Minibinder trials against tetratricopeptide repeat protein 39A

The target was tetratricopeptide repeat protein 39A from Autobranchia.

Target sequence: MKKKPPTQEYCRLLTLELIFLWHAFPTCTLEELRPYLDVCDMQTDPKVFHLKCLLEGSIFKELGETQMAIQCLDESIARHHGLKEDYHVPAFAQFELASVYMRDPQME

Starting binder sequence: KKKKEKKATEEFVEAIASLPPLDAEEDSEEIDELEERALDGIQILALSPELSDEFLEAALDLRAQMLVLLSPGAGKAGRRYRRKQQRVLRRRRR

Backbone model:
Amino acid sequence: MKKKPPTQEYCRLLTLELIFLWHAFPTCTLEELRPYLDVCDMQTDPKVFHLKCLLEGSIFKELGETQMAIQCLDESIARHHGLKEDYHVPAFAQFELASVYMRDPQME
Amino acid sequence: KKKKEKKATEEFVEAIASLPPLDAEEDSEEIDELEERALDGIQILALSPELSDEFLEAALDLRAQMLVLLSPGAGKAGRRYRRKQQRVLRRRRR
């Protein structure tokens, strides 16, 4: 659906999504990853929270913040409920959750 | 800074313009290098205070193709693309 141009904040979130879709967060340093969390934290529009939470969850996973990763990934799935777009988001969130549990089975 | 962001935008847009469709069977070191350049540009631009319309148009086109290939229904083309992604990531330098 064509509407108004996206905000710069949303454009930055999409840029992070591309990094995620490339599966590149694991190749990033901690110094690179932490500012990306700030980009996610700048998002205030609930319409993008499903995407924001997916990206935050994946970043927290790579930072070793296991509980935060799980919370964000669960939130991403919950926030997508009822949306008619971005169906890839809950699928990727489930995949990321499985990855989190494989890295730290004690969190089960 | 500002020079780095302009260079990153130019490199990303040029790389996307030079790439064949992501679902193409063509596979070469040149294609891998173009994808690596695009990813490098994206990482720089992720923190940019201002993203150009030119960047956004190229990024959305790339995103649309990636989402098709990364979906469960993409089959052989999707598996081929994921192997390329891993190969490109191994080539990257920090």

Every structure and every effect on binding described here was predicted by computation rather than measured.

Trial 1 made L39I and A46H in helix 2 of the starting binder, the first template. L39 had packed against target W22 and A24, and A46 against target T15. The prediction placed the pair far below the template. I39 kept only W22, H46 met target Y36 and V39, and binder L47 lost its packing on target P35 and Y36. The bulky histidine may have pushed its neighbour away.

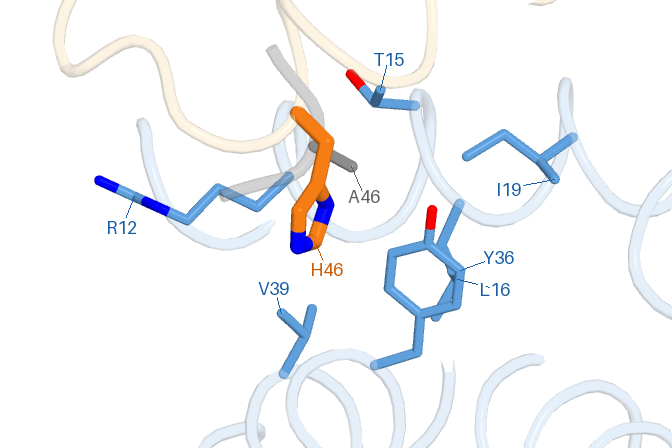
A46H among target T15, L16, Y36 and V39, with the old side chain gray, the new one orange and the target's residues blue. Throughout, dashed lines are the polar contacts of just the one model drawn; some don't hold up in repeat predictions, and the text doesn't count them.

Trial 2 made Q43N and L60N. Q43 had rested on target I19 and hydrogen-bonded to Y36, while L60 had only grazed target L14. Per the model, the substitutions probably impaired recognition. N60 still grazed L14, but N43 lost the packing and the bond, perhaps because asparagine is one methylene shorter than glutamine.

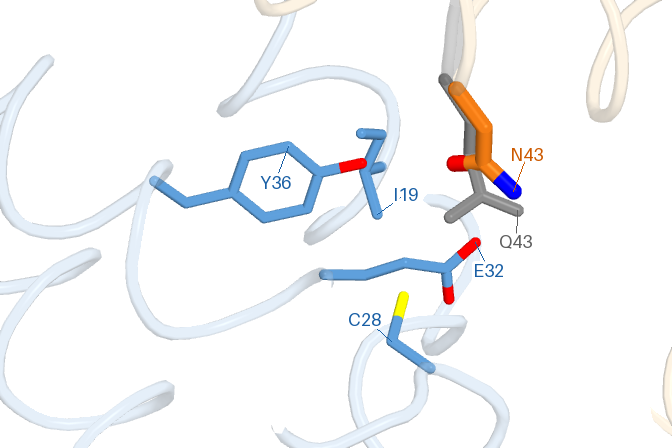
Q43N beside target I19, E32 and Y36.

Trial 3 made L62D and R82V. L62, in helix 3, had lain against target W22, and R82 had no stable partner. Predicted binding was far worse than the template's. The complex could not be modelled reliably, but a carboxylate placed against the tryptophan was a plausible cause, since burying a charge is costly.

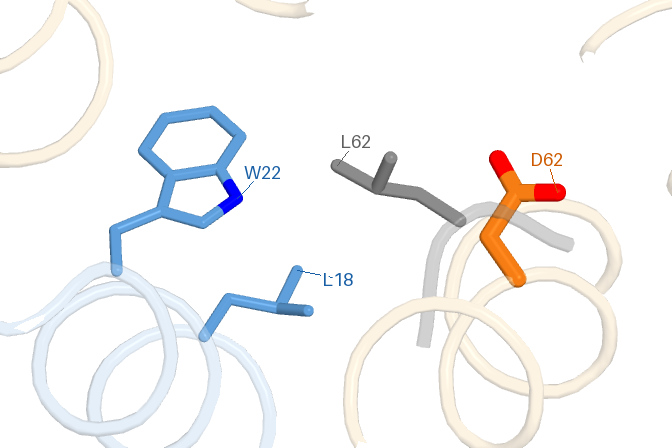
L62D beside target L18 and W22.

Trial 4 made I42L and E50I. I42, in helix 2, had sat among target T15, L18, I19 and W22, and loop residue E50 had brushed target Q8 and R12. I read the prediction as a non-event for binding. L42 kept the same partners and I50 stayed peripheral. Either aliphatic isomer apparently fitted the largely nonpolar patch facing position 42.

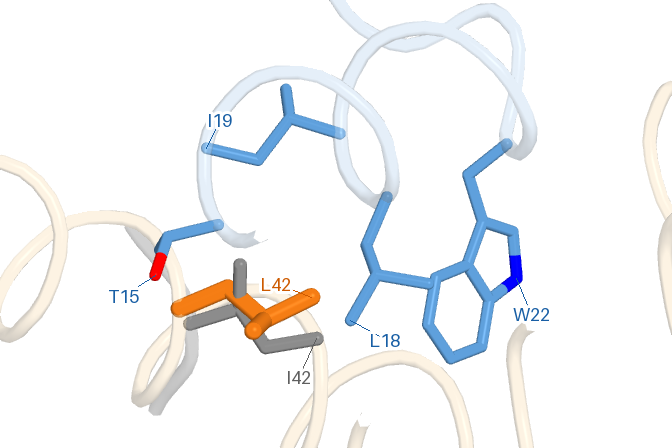
I42L among target T15, L18, I19 and W22.

Trial 5 made P49W and R94I. The backbone of loop residue P49 had hydrogen-bonded to target R12, while terminal R94 had no lasting contact. The computed result was about level with the template. W49 lost the bond and only skimmed target Q8 and R12, and I94 stayed free. The contacts did not explain why the loss was tolerated.

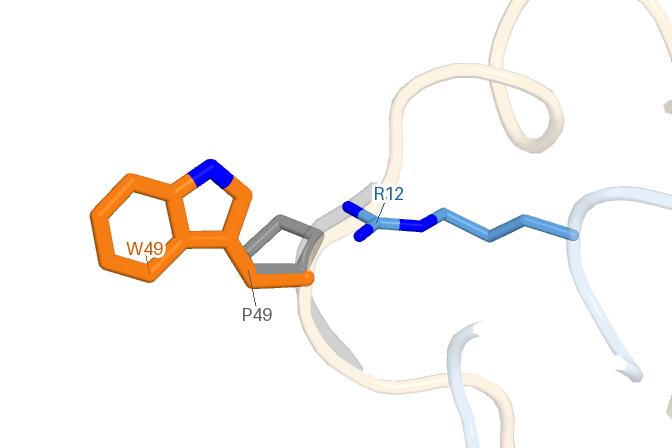
P49W beside target R12.

Trial 6 made L51K and L70Q. Loop residue L51 had packed against target C11 and R12, with a backbone hydrogen bond to Q8. L70, in helix 3, had touched target L21 and F92. The model suggested that recognition stayed intact. K51 lay against target C11 and T15, while Q70 kept F92 and hydrogen-bonded to target H23 and the L21 backbone. These contacts may have offset those lost.

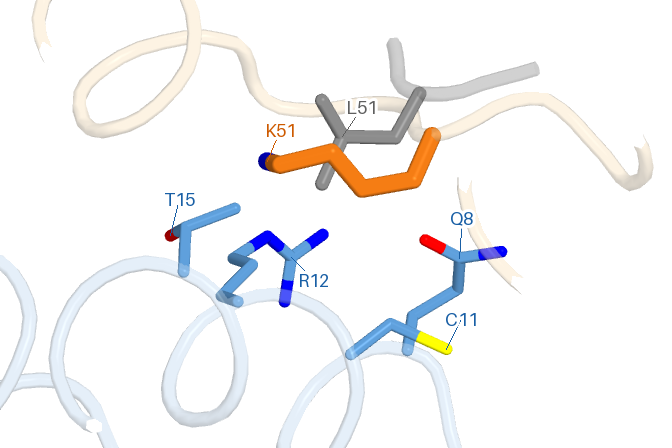
L51K among target Q8, C11, R12 and T15.

Trial 7 made A38P and A46S in helix 2. A38 had lightly touched target W22, and A46 had rested on target T15. Binding was expected to be far worse than the template's, and no dependable pose emerged. Proline may have disrupted the helix, although the serine could also have contributed.

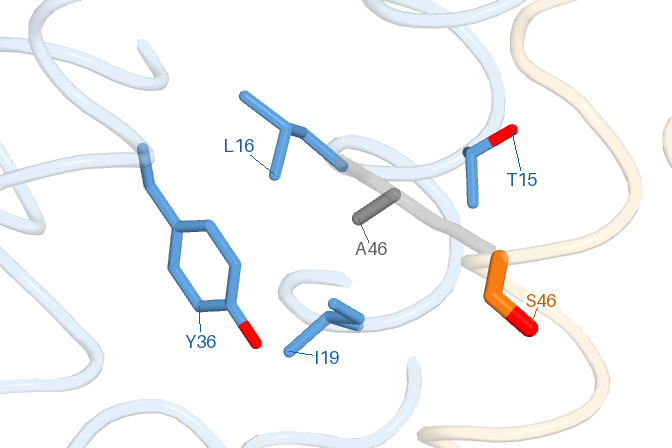
A46S laid onto the earlier design's pose, with target T15, L16, I19 and Y36.

Trial 8 combined L39I and I42L. L39 had contacted target W22 and A24, and I42 target T15, L18, I19 and W22. I took the prediction as a gain for binding, and this design became the template. I39 kept W22 and L42 kept all its partners. Binder Q43 gained a hydrogen bond to target E32, and binder A46 and L62 reached target L16 and L18, respectively. Helix 2 may have settled more snugly, though neither substitution could be credited alone. The presence of L39I here pointed to A46H as the problem in trial 1.

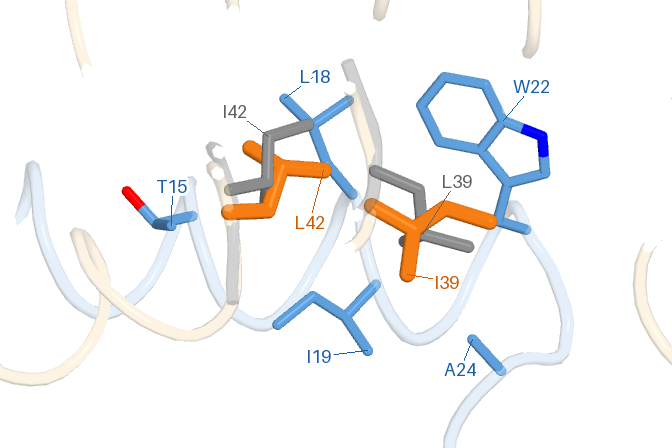
I42L and L39I with target T15, L18, I19, W22 and A24.

Trial 9 made I39T and E50K. I39 had packed against target W22, and E50 had lain at the fringe of target Q8 and R12. The calculation put the variant below the template. K50 remained marginal. T39 hydrogen-bonded to W22, but binder A38, L42 and Q85 stopped packing on that ring, suggesting that the bond was a poor exchange for nonpolar cover.

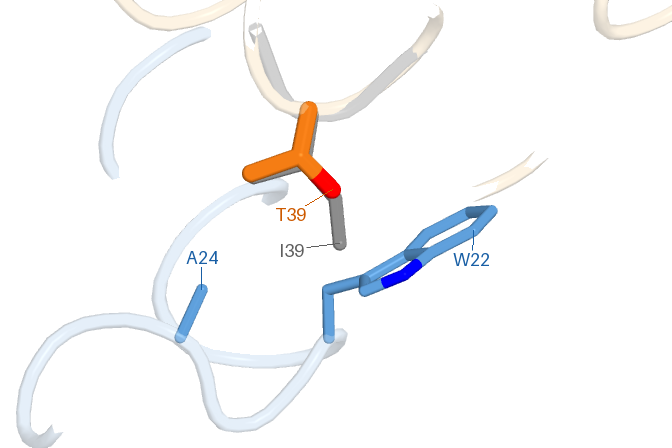
I39T beside target W22 and A24.

Trial 10 made Y81F and Q85R in helix 4. Y81 had grazed target W22, while Q85 had packed against it and hydrogen-bonded to the target L21 backbone. Per the model, the pair probably enhanced recognition, and both entered the template. R85 kept the bond and lay against target H23, F81 brushed L21, and binder R63 gained packing on target L14. Arginine's longer reach may have helped, but its effect was not isolated.

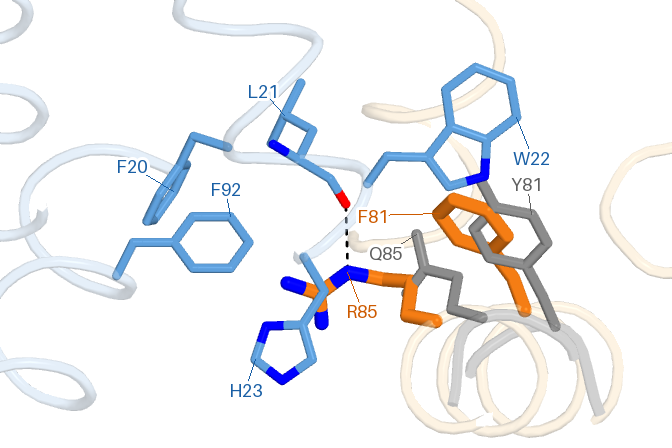
Q85R and Y81F near target L21, W22 and H23.

Trial 11 made L51S and L70R. L51 had engaged target Q8, C11 and R12, and L70 target L21 and F92. Modelled binding was worse than the template's. R70 kept its partners and added target H23 and hydrogen bonds to the F20 and L21 backbone. S51, however, scarcely reached the target, and binder P49 lost its bond to R12. Since lysine had been tolerated at 51, serine was perhaps too short to support the loop.

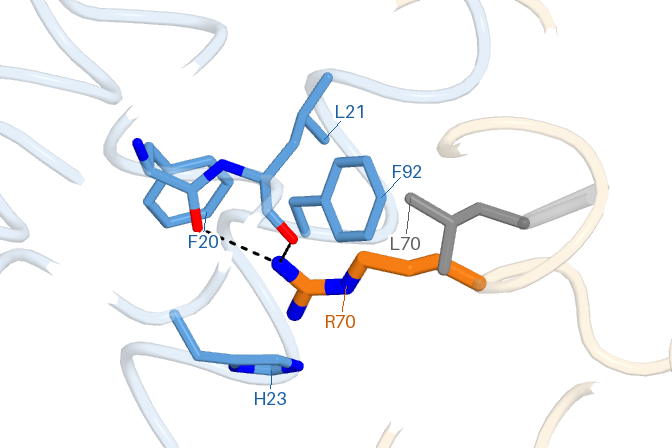
L70R among target F20, L21, H23 and F92.

Trial 12 made A59F in helix 3 and Q86S in helix 4. A59 had just reached target L18, and Q86 had hydrogen-bonded to target H23. I counted this as a predicted loss for binding. S86 lost the bond. F59 packed against target L14, T15 and L18, while binder R63 lost its packing on target L14, E17 and L18. Crowding by the ring, the missing bond, or both could have been responsible.

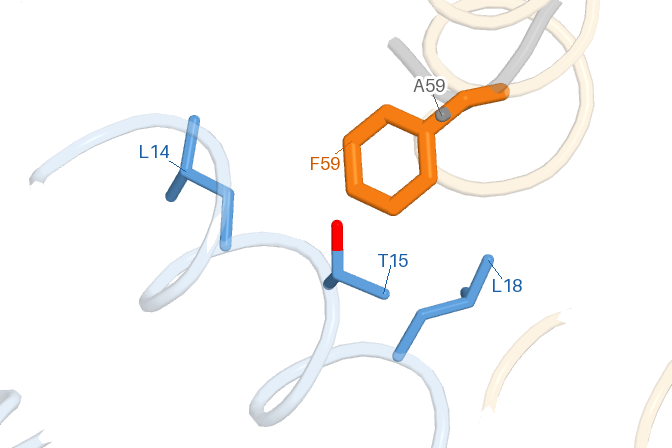
A59F beside target L14, T15 and L18.

Trial 13 made A46S and L67S. A46 had nestled among target T15, L16 and Y36, and L67, in helix 3, against target L21 and H88. The prediction ranked the pair far below the template. S46 lost L16, and S67 had no steady contact. Both substitutions put a hydroxyl where a nonpolar side chain had packed, so either could have hurt.

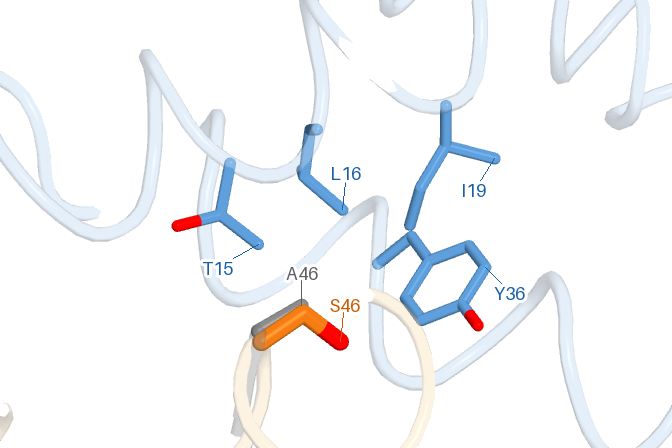
A46S among target T15, L16, I19 and Y36.

Trial 14 made E35A in helix 2 and F55L in helix 3. E35 had leaned on target W22, and F55 on target T15. According to the model, recognition was probably about unchanged. A35 still touched W22, suggesting that the glutamate's charge was dispensable. L55 lost hold of T15, with no evident net cost.

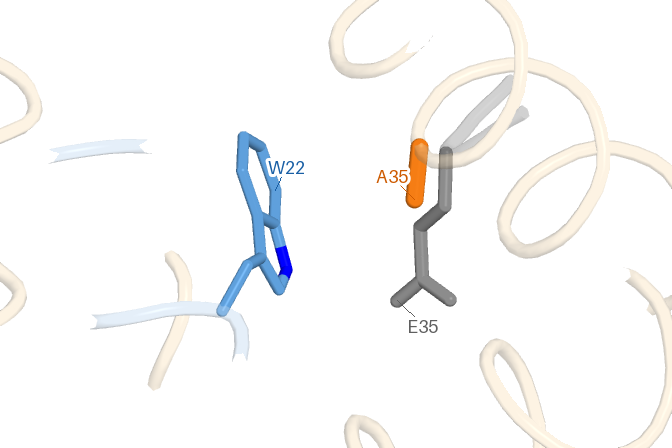
E35A beside target W22.

Trial 15 made E35R and A46G. E35 had contacted target W22, and A46 target T15, L16 and Y36. Computed binding was far worse than the template's, and the binder could not be placed with confidence. Glycine removes alanine's methyl group and tends to loosen helices, a likely explanation, although the arginine could not be cleared.

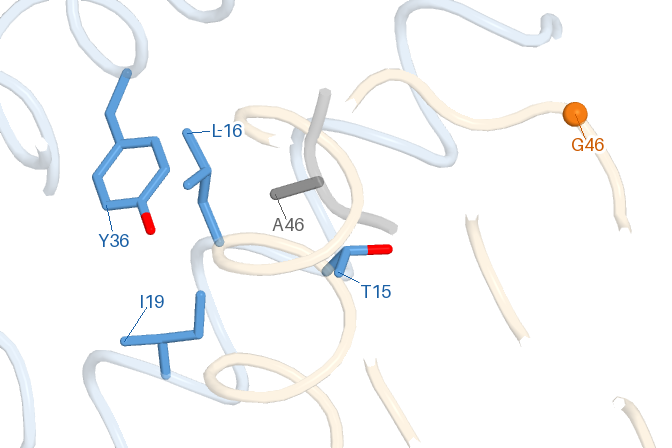
A46G laid onto the earlier design's pose, with target T15, L16, I19 and Y36.

Trial 16 made E35A and F55Y, again replacing residues that had rested on target W22 and T15, respectively. I saw a predicted gain for binding, and both substitutions joined the template. A35 kept W22, while Y55 both packed against T15 and hydrogen-bonded to it. This design differed from that of trial 14 only at position 55, so its advantage there came from tyrosine, plausibly through the ring and hydroxyl together.

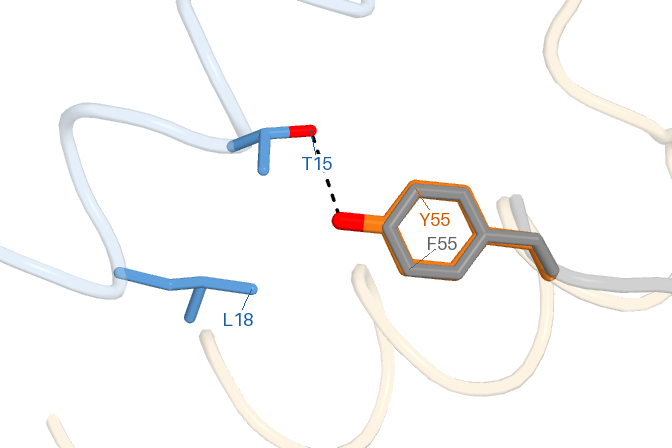
F55Y beside target T15 and L18.

Trial 17 made Y55L and F81Y. Y55 had packed against and bonded to target T15, and F81 had skimmed target W22. The model placed the variant below the template. Y81 gained a hydrogen bond to the target L21 backbone, but L55 hardly reached T15. Losing the tyrosine at 55 was the likelier cause, consistent with trials 14 and 16.

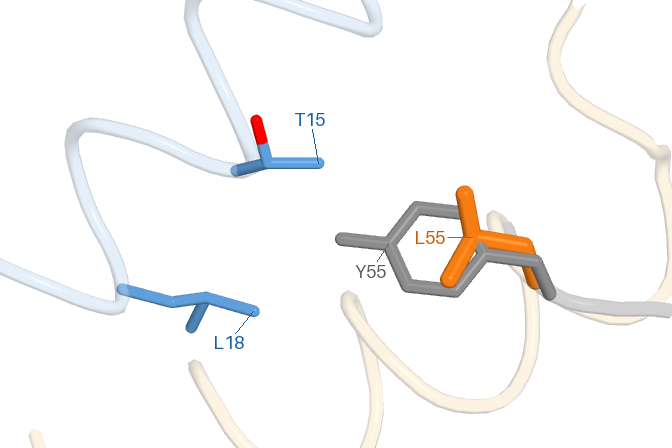
Y55L beside target T15 and L18.

The best design came from trial 16 and carried E35A, L39I, I42L, F55Y, Y81F and Q85R. It was predicted to bind far better than the starting design, with a confidently modelled interface.

Final binder sequence: KKKKEKKATEEFVEAIASLPPLDAEEDSEEIDELAERAIDGLQILALSPELSDEYLEAALDLRAQMLVLLSPGAGKAGRRFRRKRQRVLRRRRR

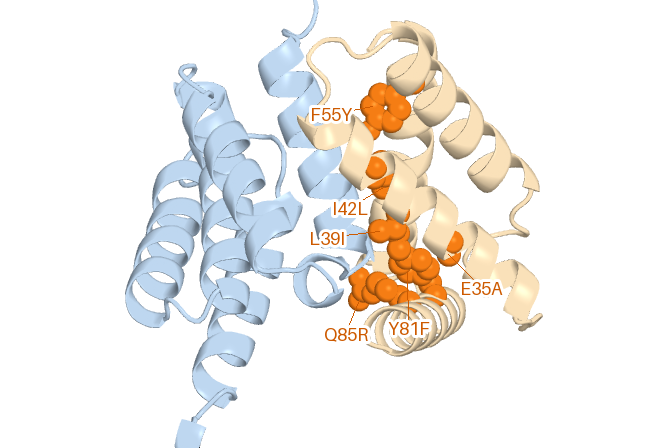
The final complex, with the target pale blue, the binder pale orange and side chains that differ from the start as orange spheres.

The predictions favored a largely nonpolar enclosure of target W22, supplied by binder I16, A35, A38, I39, L42, L62 and M66. They also favored alanine at 46 against target T15, L16 and Y36, a long side chain at 51 against target C11, and leucine at 67 against target L21 and H88. The preferred polar groups were those with enough reach: binder Q43 to target Y36, Y55 to target T15, and R85 to the target L21 backbone. Salt bridges from binder R63 to target E17 and D86 were present at both start and finish, though never tested directly.

The changes to avoid, all inferred from paired substitutions, were histidine, serine or glycine at binder position 46, proline within helix 2, polar or charged residues at 39, 62 and 67, shortened side chains at 43, 51 and 55, and possibly bulk at 59. New hydrogen bonds seemed to be favored when the surrounding packing was preserved.